Student: Which surface of the target, Bubble protein, does this 90-residue minibinder cover?

The target sequence is: MQISLFTVTVLAVSGAHAATHKAAACVSNRMSSPVGGTPFSPSYNWQTTYEVLADATQCACDMYKQRNTGGEWWDTCTDCTFDGTICTSAEGHIGGDEFTYYCENKCGAQGAEAD

The starting binder is: QKKKLIVREIEYDGDDPDADPEPYATPYKGAPTSLKALLSLARIAISKYSDYAPKGSYMEYDEDNDVLYVFYKNPKTGKRVLIEIYAEDQ

Here is the predicted structure of the unmutated complex.
């Protein structure tokens, strides 16, 4: 048996997730809180809740699909497709900041979640 | 006509190997919706806890209440995660 010398490429993958995404949705009312804790007996369990707004997601997805300016990979998303729930881009054209902008400024949501 | 899809993510700070996360089923009755919609949201919700193939994750759909449960162990922290995904009529 031979131990293969390979480098874990975690850093490169993490960079790709920070820059572009293949799936995103518009959200609102994102809240995080401890579960069952008090100030004197803190809980180790955490809860995060958010609402996914399908109409806002469609709005943002459609607007991003129609964008035709800019030269970066995330400036356009001709393969953006709304599947009834989320916006997908098989080629990973979705920029997190760009989708958040559409959600918040054009489509009536409070933010975005992306893969 | 318009539906809200709710994602509730619960992370347990436990390293007891015998403790499993319980669903925080508020006897929560989701509105009827397609399972495909809930699975699409699970894709996004899971990505926040691991970009690496999580071991021991599984999904369970509660047909009586229209809730998708995702059970998953965060490989970075070792914490167990329960994700509940359902629809509300609004």
């Amino acid at each position: 048996m031979q131990i293969s010398l390979f480098t874990v490429t975690v850093l490169a993958v993490s960079g790709a997730h920070a820059a572009t995404h293949k799936a995103a949705a518009c959200v609102s009312n994102r809240m995080s809180s401890p579960v069952g804790g008090t100030p004197f007996s803190p809980s180790y369990n955490w809860q995060t809740t958010y609402e996914v707004l399908a109409d806002a997601t469609q709005c943002a997805c459609d607007m991003y699909k129609q964008r035709n300016t800019g030269g970066e990979w995330w400036d356009t998303c001709t393969d953006c497709t709304f599947d009834g729930t989320i916006c997908t881009s098989a080629e990973g054209h979705i920029g997190g900041d760009e989708f958040t902008y559409y959600c918040e400024n054009k489509c009536g949501a409070q933010g975005a979640e992306a893969d | 006509q318009k539906k809200k899809l709710i994602v509730r993510e619960i992370e347990y700070d436990g390293d007891d190997p015998d403790a499993d996360p319980e669903p925080y089923a508020t006897p929560y009755k989701g509105a009827p919706t397609s399972l495909k919609a809930l699975l699409s949201l699970a894709r996004i919700a899971i990505s926040k806890y691991s970009d690496y193939a999580p071991k021991g994750s599984y999904m369970e759909y509660d047909e009586d209440n229209d809730v998708l449960y995702v059970f998953y162990k965060n490989p970075k922290t070792g914490k167990r995660v329960l994700i509940e995904i359902y629809a509300e009529d609004q």

Tutor: It covers an exposed strand edge and the patch beside it. The binder's first strand pairs with the target's backbone from Y44 to V52, while its first helix lies across target residues A23, A24, D83, T85, I86 and E113 to D115. All the structures and binding effects here are predicted, and none is measured. Each variant is compared with the parent, the best binder so far.

Student: How does K48Y/Y52F compare with the starting binder?

Tutor: It ranks lower. On the binder's helix, K48 forms a salt bridge with target E113, despite the like charge of target R30 nearby. Tyrosine is uncharged and finds no lasting contact. Binder Y52, in a loop, only grazes target V10, and F52 loses that touch. The missing salt bridge is a plausible cause, though the two mutations are not separated.

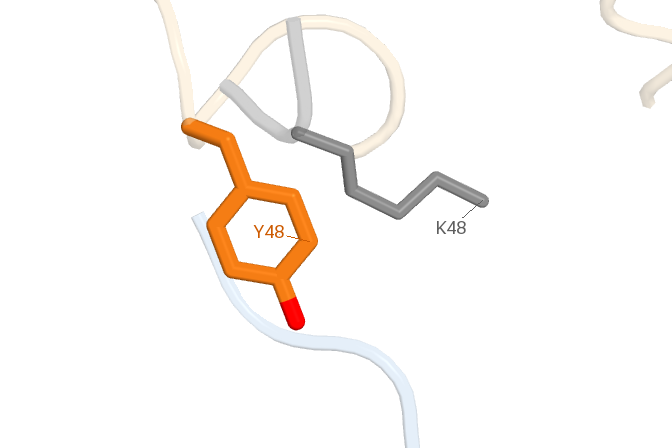
Binder mutation K48Y, with the old side chain gray and the new one orange; target residues, blue in these close-ups, are too distant to appear here. Dashes in these pictures mark polar contacts in a single prediction; the text follows the consensus of the predictions, so the two can differ.

Student: What does I44Q do?

Tutor: That variant ranks far lower. I44, on the binder's helix, nestles among target A23, A24, I86, E113 and A114. With glutamine, the binder has no reliable placement. A polar amide probably suits this largely nonpolar patch poorly, since burying it costs hydrogen bonds to water.

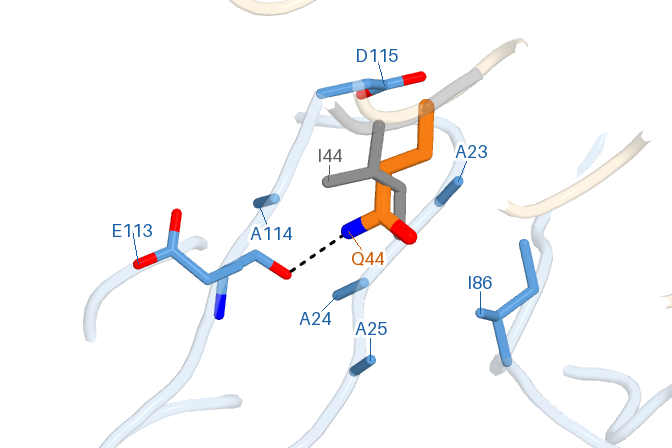
Binder mutation I44Q among target residues including A23, A24, I86 and A114.

Student: And E11D/I85F?

Tutor: This also ranks far lower, and its binding position is uncertain. Binder E11 pairs with target W46 through the backbone, while binder I85, in the fourth strand, has no regular target contact. Aspartate is a poor strand former, and a bulky phenylalanine could disturb the binder's fold, so either might be responsible.

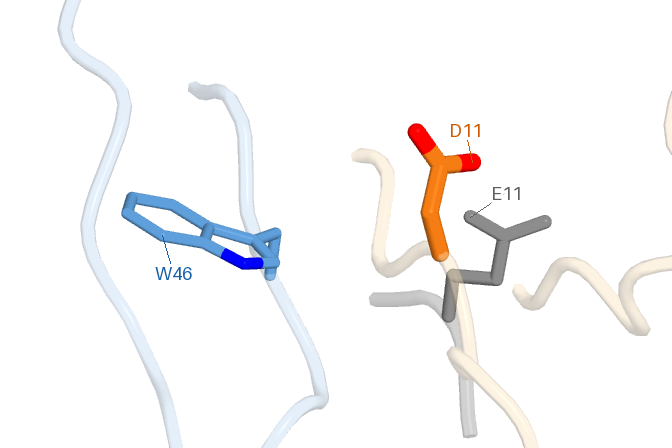
Binder mutation E11D beside target W46.

Student: What happens with E11K/D51N?

Tutor: The pair ranks higher and becomes the parent. Binder position 11 reverses charge but keeps its backbone hydrogen bond to target W46, and loop position 51 has no stable contact either way. Elsewhere, binder E9 comes near the like charge of target E113, and binder R43 loses its salt bridge to target D115. These contacts do not explain the gain.

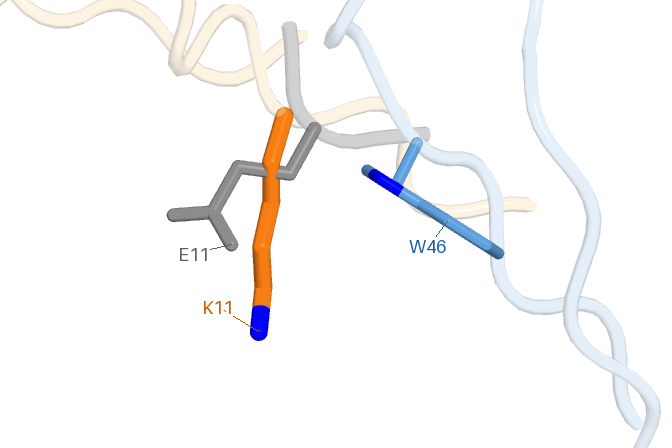
Binder mutation E11K next to target W46.

Student: How does S40F fare?

Tutor: It ranks far below the parent. The small S40 on the binder's helix hydrogen-bonds to target D83 and rests against target I86. Phenylalanine gives up both interactions and simply leans on D83. A large nonpolar ring seems a poor replacement for a hydroxyl beside that carboxylate.

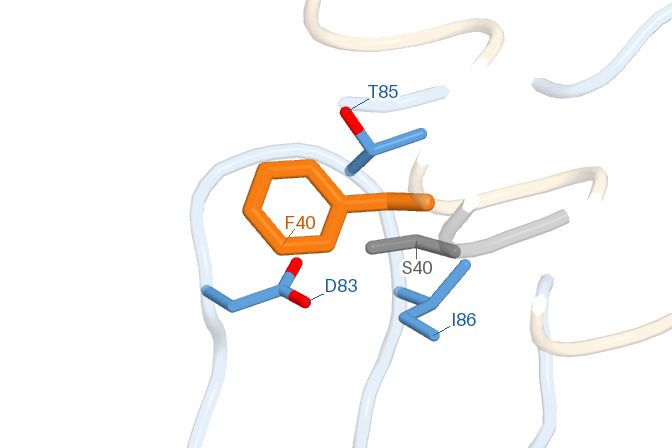
Binder mutation S40F with target D83, T85 and I86.

Student: What about P54S?

Tutor: It ranks higher and is carried forward. Neither proline nor serine in this binder loop holds a contact with the target, so the interface offers no explanation. Serine allows more backbone conformations and might let the loop settle better, but that is conjecture.

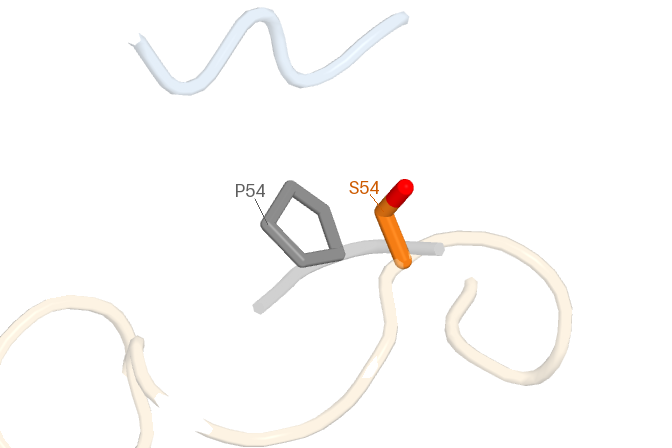
Binder mutation P54S, with no target residue near enough to draw.

Student: Where does K48R land?

Tutor: Lower than the parent. Arginine keeps the salt bridge to target E113, but binder A37 loses its contact with target T85. The larger charged group may nudge the helix, which suggests that positive charge is not the only thing that matters here.

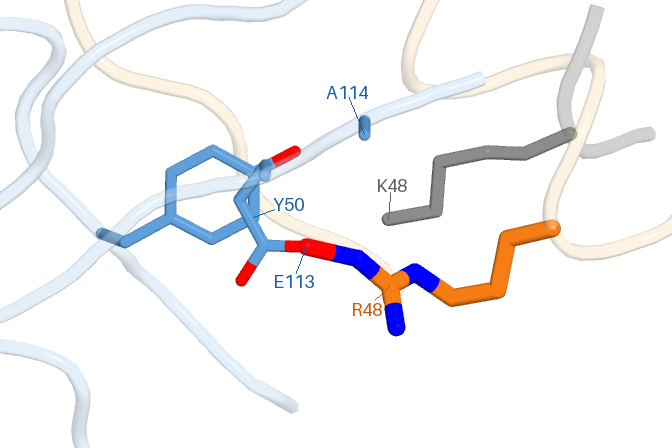
Binder mutation K48R with target Y50, E113 and A114.

Student: What comes of L5R/R43F?

Tutor: The variant ranks far lower. In the parent, binder L5 pairs with the backbone of target V52, and R43 on the helix lies against target A23. The mutated binder cannot be placed with confidence. Adding charge to the strand or exchanging it for a ring on the helix could each be disruptive.

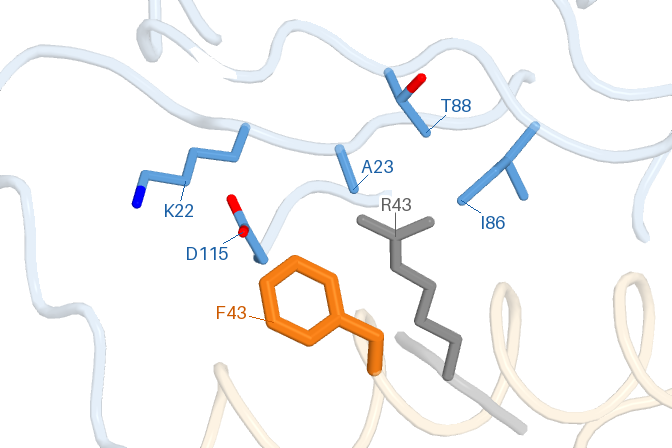
Binder mutation R43F near target K22, A23, I86, T88 and D115.

Student: And I6T/V7M, in the first strand?

Tutor: Together they rank lower. Binder I6 sits against target E51, whereas the smaller threonine only brushes target Y50 and E51. Binder M7 keeps valine's backbone bond and side-chain contact with Y50, while binder R43 loses touch with target A23. Looser packing at position 6 may contribute, as may methionine's weaker preference for strands.

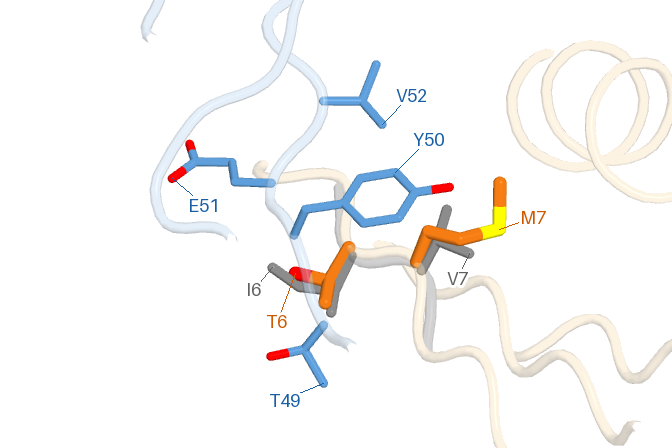
Binder mutations I6T/V7M along target T49, Y50, E51 and V52.

Student: How about V7K/Y12F?

Tutor: That one ranks far lower, with no dependable bound arrangement. In the parent, binder V7 meets target Y50 through both backbone and side chain, and binder Y12 rests on target N45. Lysine replaces a compact, nonpolar strand former with a flexible, charged side chain, which seems the likelier problem, but the loss of Y12's hydroxyl could matter too.

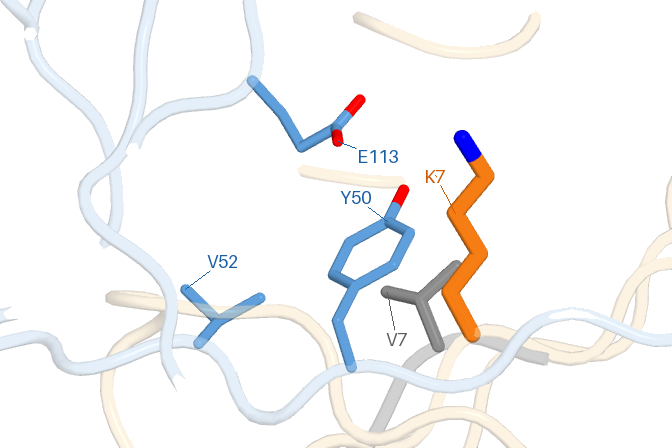
Binder mutation V7K with target Y50, V52 and E113.

Student: What is the result of K11L/Y72L?

Tutor: It ranks higher, and both mutations enter the parent. Binder L11 retains the backbone bond to target W46, while position 72, in the third strand, has no persistent target contact before or after. The binder shifts, and its R43 regains the salt bridge to target D115. That new seating may help, but neither mutation can be credited alone.

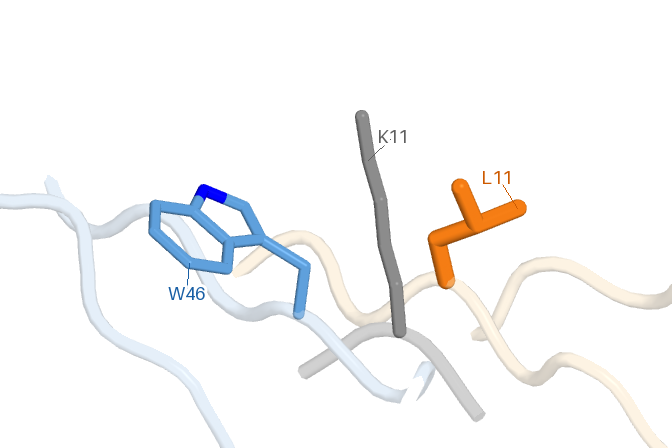
Binder mutation K11L beside target W46.

Student: How does D20L/R43Y/I44W compare?

Tutor: It ranks much lower. Binder loop position 20 stays out of the interface, and Y43 loses arginine's contacts with target A23 and D115. Binder W44 hydrogen-bonds to the backbone of A23 and reaches target Y50 and D115, but leaves target A24. The binder shifts, gaining a hydrogen bond from its S47 to D115, while its R8 and A37 lose contact with target T49 and T85, respectively. Tryptophan may be too bulky for the patch, although the lost salt bridge could also contribute.

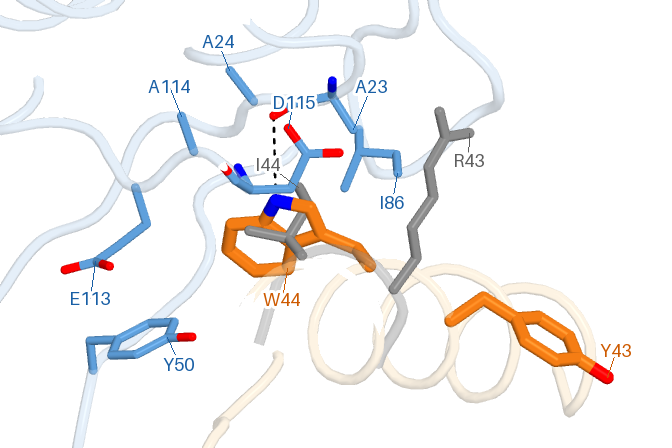
Binder mutations R43Y/I44W among target residues including A23, Y50, I86 and D115.

Student: What about L11E/S47G/S50P?

Tutor: This ranks higher and becomes the parent. Binder position 11 returns to glutamate with its bond to target W46 intact. On the helix, G47 only skims target D115, where serine sat snugly, and the loop's P50 loses a faint touch with target A12 and V13. Binder K36 gains a hydrogen bond to the backbone of target D83 and binder I44 reaches target A25, though the salt bridge from binder R43 to D115 goes. The helix may fit better, but the mutations' shares are unknown.

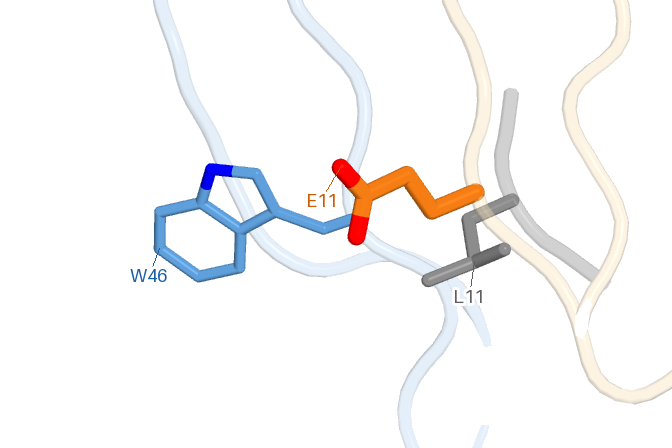
Binder mutation L11E next to target W46.

Student: What does K48R/D66G give?

Tutor: A lower rank. Like lysine, binder R48 bridges to target E113 and lies near target R30, and position 66 in the third strand has no regular target contact. Binder K4 gains a salt bridge to target E51, and binder E9 is no longer close to E113. Both look favorable, so the contacts leave the drop unexplained, though it agrees with K48R alone.

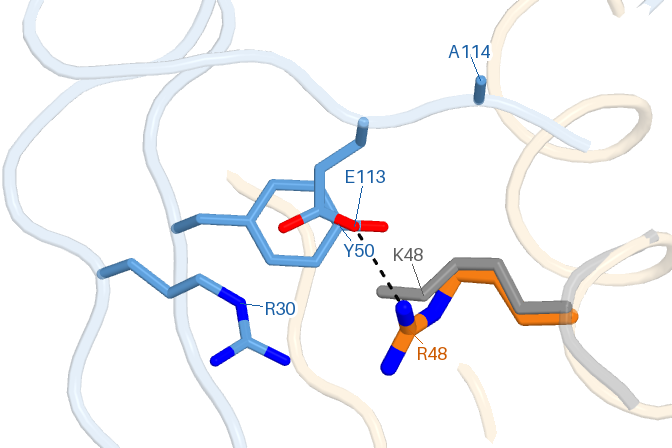
Binder mutation K48R with target R30, Y50, E113 and A114.

Student: And R43K?

Tutor: It ranks about level, so the parent stays. Lysine lies against target A23 as arginine does, and binder D16 gains a hydrogen bond to target S43. Either long, positive side chain appears to serve.

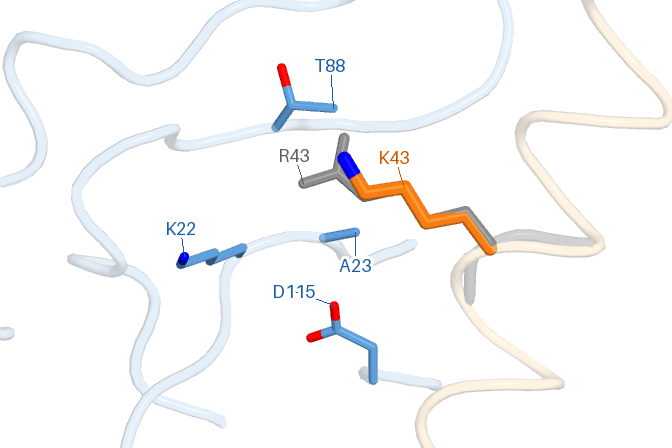
Binder mutation R43K near target K22, A23, T88 and D115.

Student: How does Y61E/E63D/L72F do?

Tutor: It ranks lower. These positions, in the binder's second strand, a loop and the third strand, hold no target contact before or after. Binder S40 picks up target T85, and binder K48 is no longer near target R30. Neither change accounts for the decline, which might arise within the binder's fold.

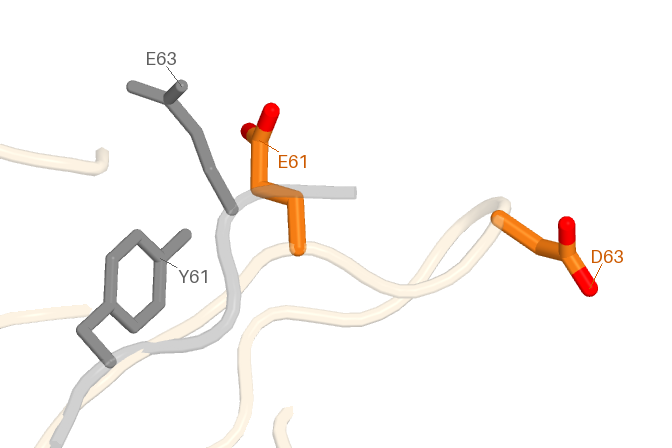
Binder mutations Y61E/E63D, with no target residue close enough to show.

Student: What happens with I44V?

Tutor: The rank is essentially unchanged, and the parent keeps isoleucine. Valine loses target A25 but still meets A23, A24, I86, E113 and A114. A slightly smaller branched, nonpolar side chain apparently fills the patch well enough.

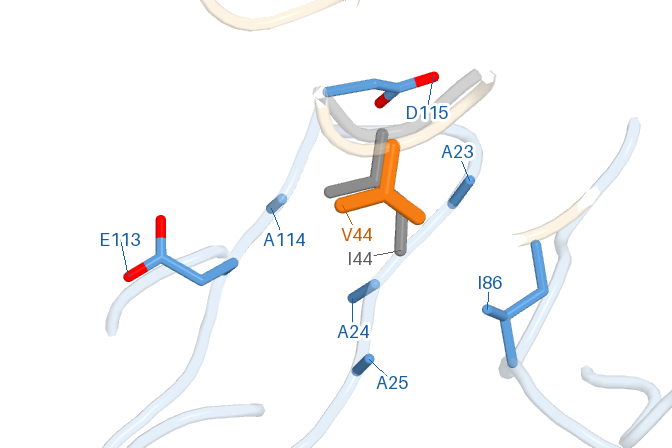
Binder mutation I44V among target residues including A23, A24, A25 and I86.

Student: And E63L/D64T?

Tutor: It ranks about the same and is not kept. Neither binder loop position engages the target, with or without its negative charge, which fits the neutral result.

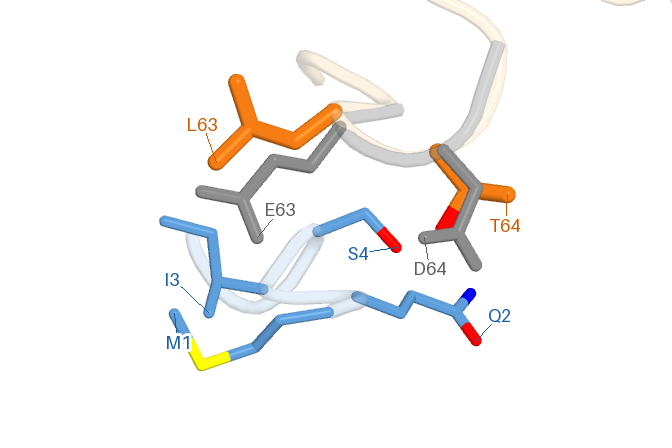
Binder mutations E63L/D64T with target M1, Q2, I3 and S4.

Student: Which design is best overall?

Tutor: The parent formed by L11E/S47G/S50P, which ranks far higher than the start and has a confidently predicted interface. Its net mutations are S47G/S50P/D51N/P54S/Y72L. None makes a substantial target contact, so their predicted benefit to binding is probably indirect.

Its sequence is: QKKKLIVREIEYDGDDPDADPEPYATPYKGAPTSLKALLSLARIAIGKYPNYASKGSYMEYDEDNDVLYVFLKNPKTGKRVLIEIYAEDQ

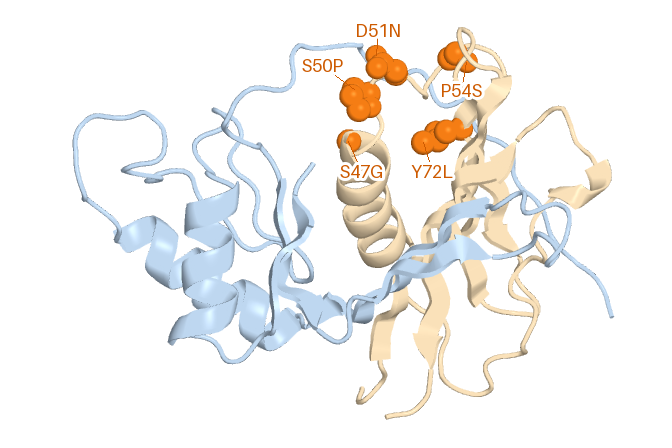
The whole final complex, with the target pale blue, the binder pale orange and side chains that differ from the start as orange spheres.

Student: So what does this target want from a binder?

Tutor: The predictions favor a strand whose positions 5, 7, 9 and 11 pair with the backbone of target V52, Y50, T48 and W46. Branched, nonpolar I6 and V7 appear to suit that strand, while position 11 keeps its bond as glutamate, lysine or leucine.

On the binder's helix, they favor a small hydrogen-bonding serine at 40 for target D83, arginine or lysine at 43 against target A23, isoleucine or valine at 44 for the patch around target A24 and I86, and lysine at 48 for target E113. They argue against phenylalanine at 40, glutamine at 44 and arginine at 48. With less certainty, because the evidence comes from combined mutations, they also disfavor aromatic rings at 43, 44 or 48, positive charge at 5 or 7, and aspartate at 11.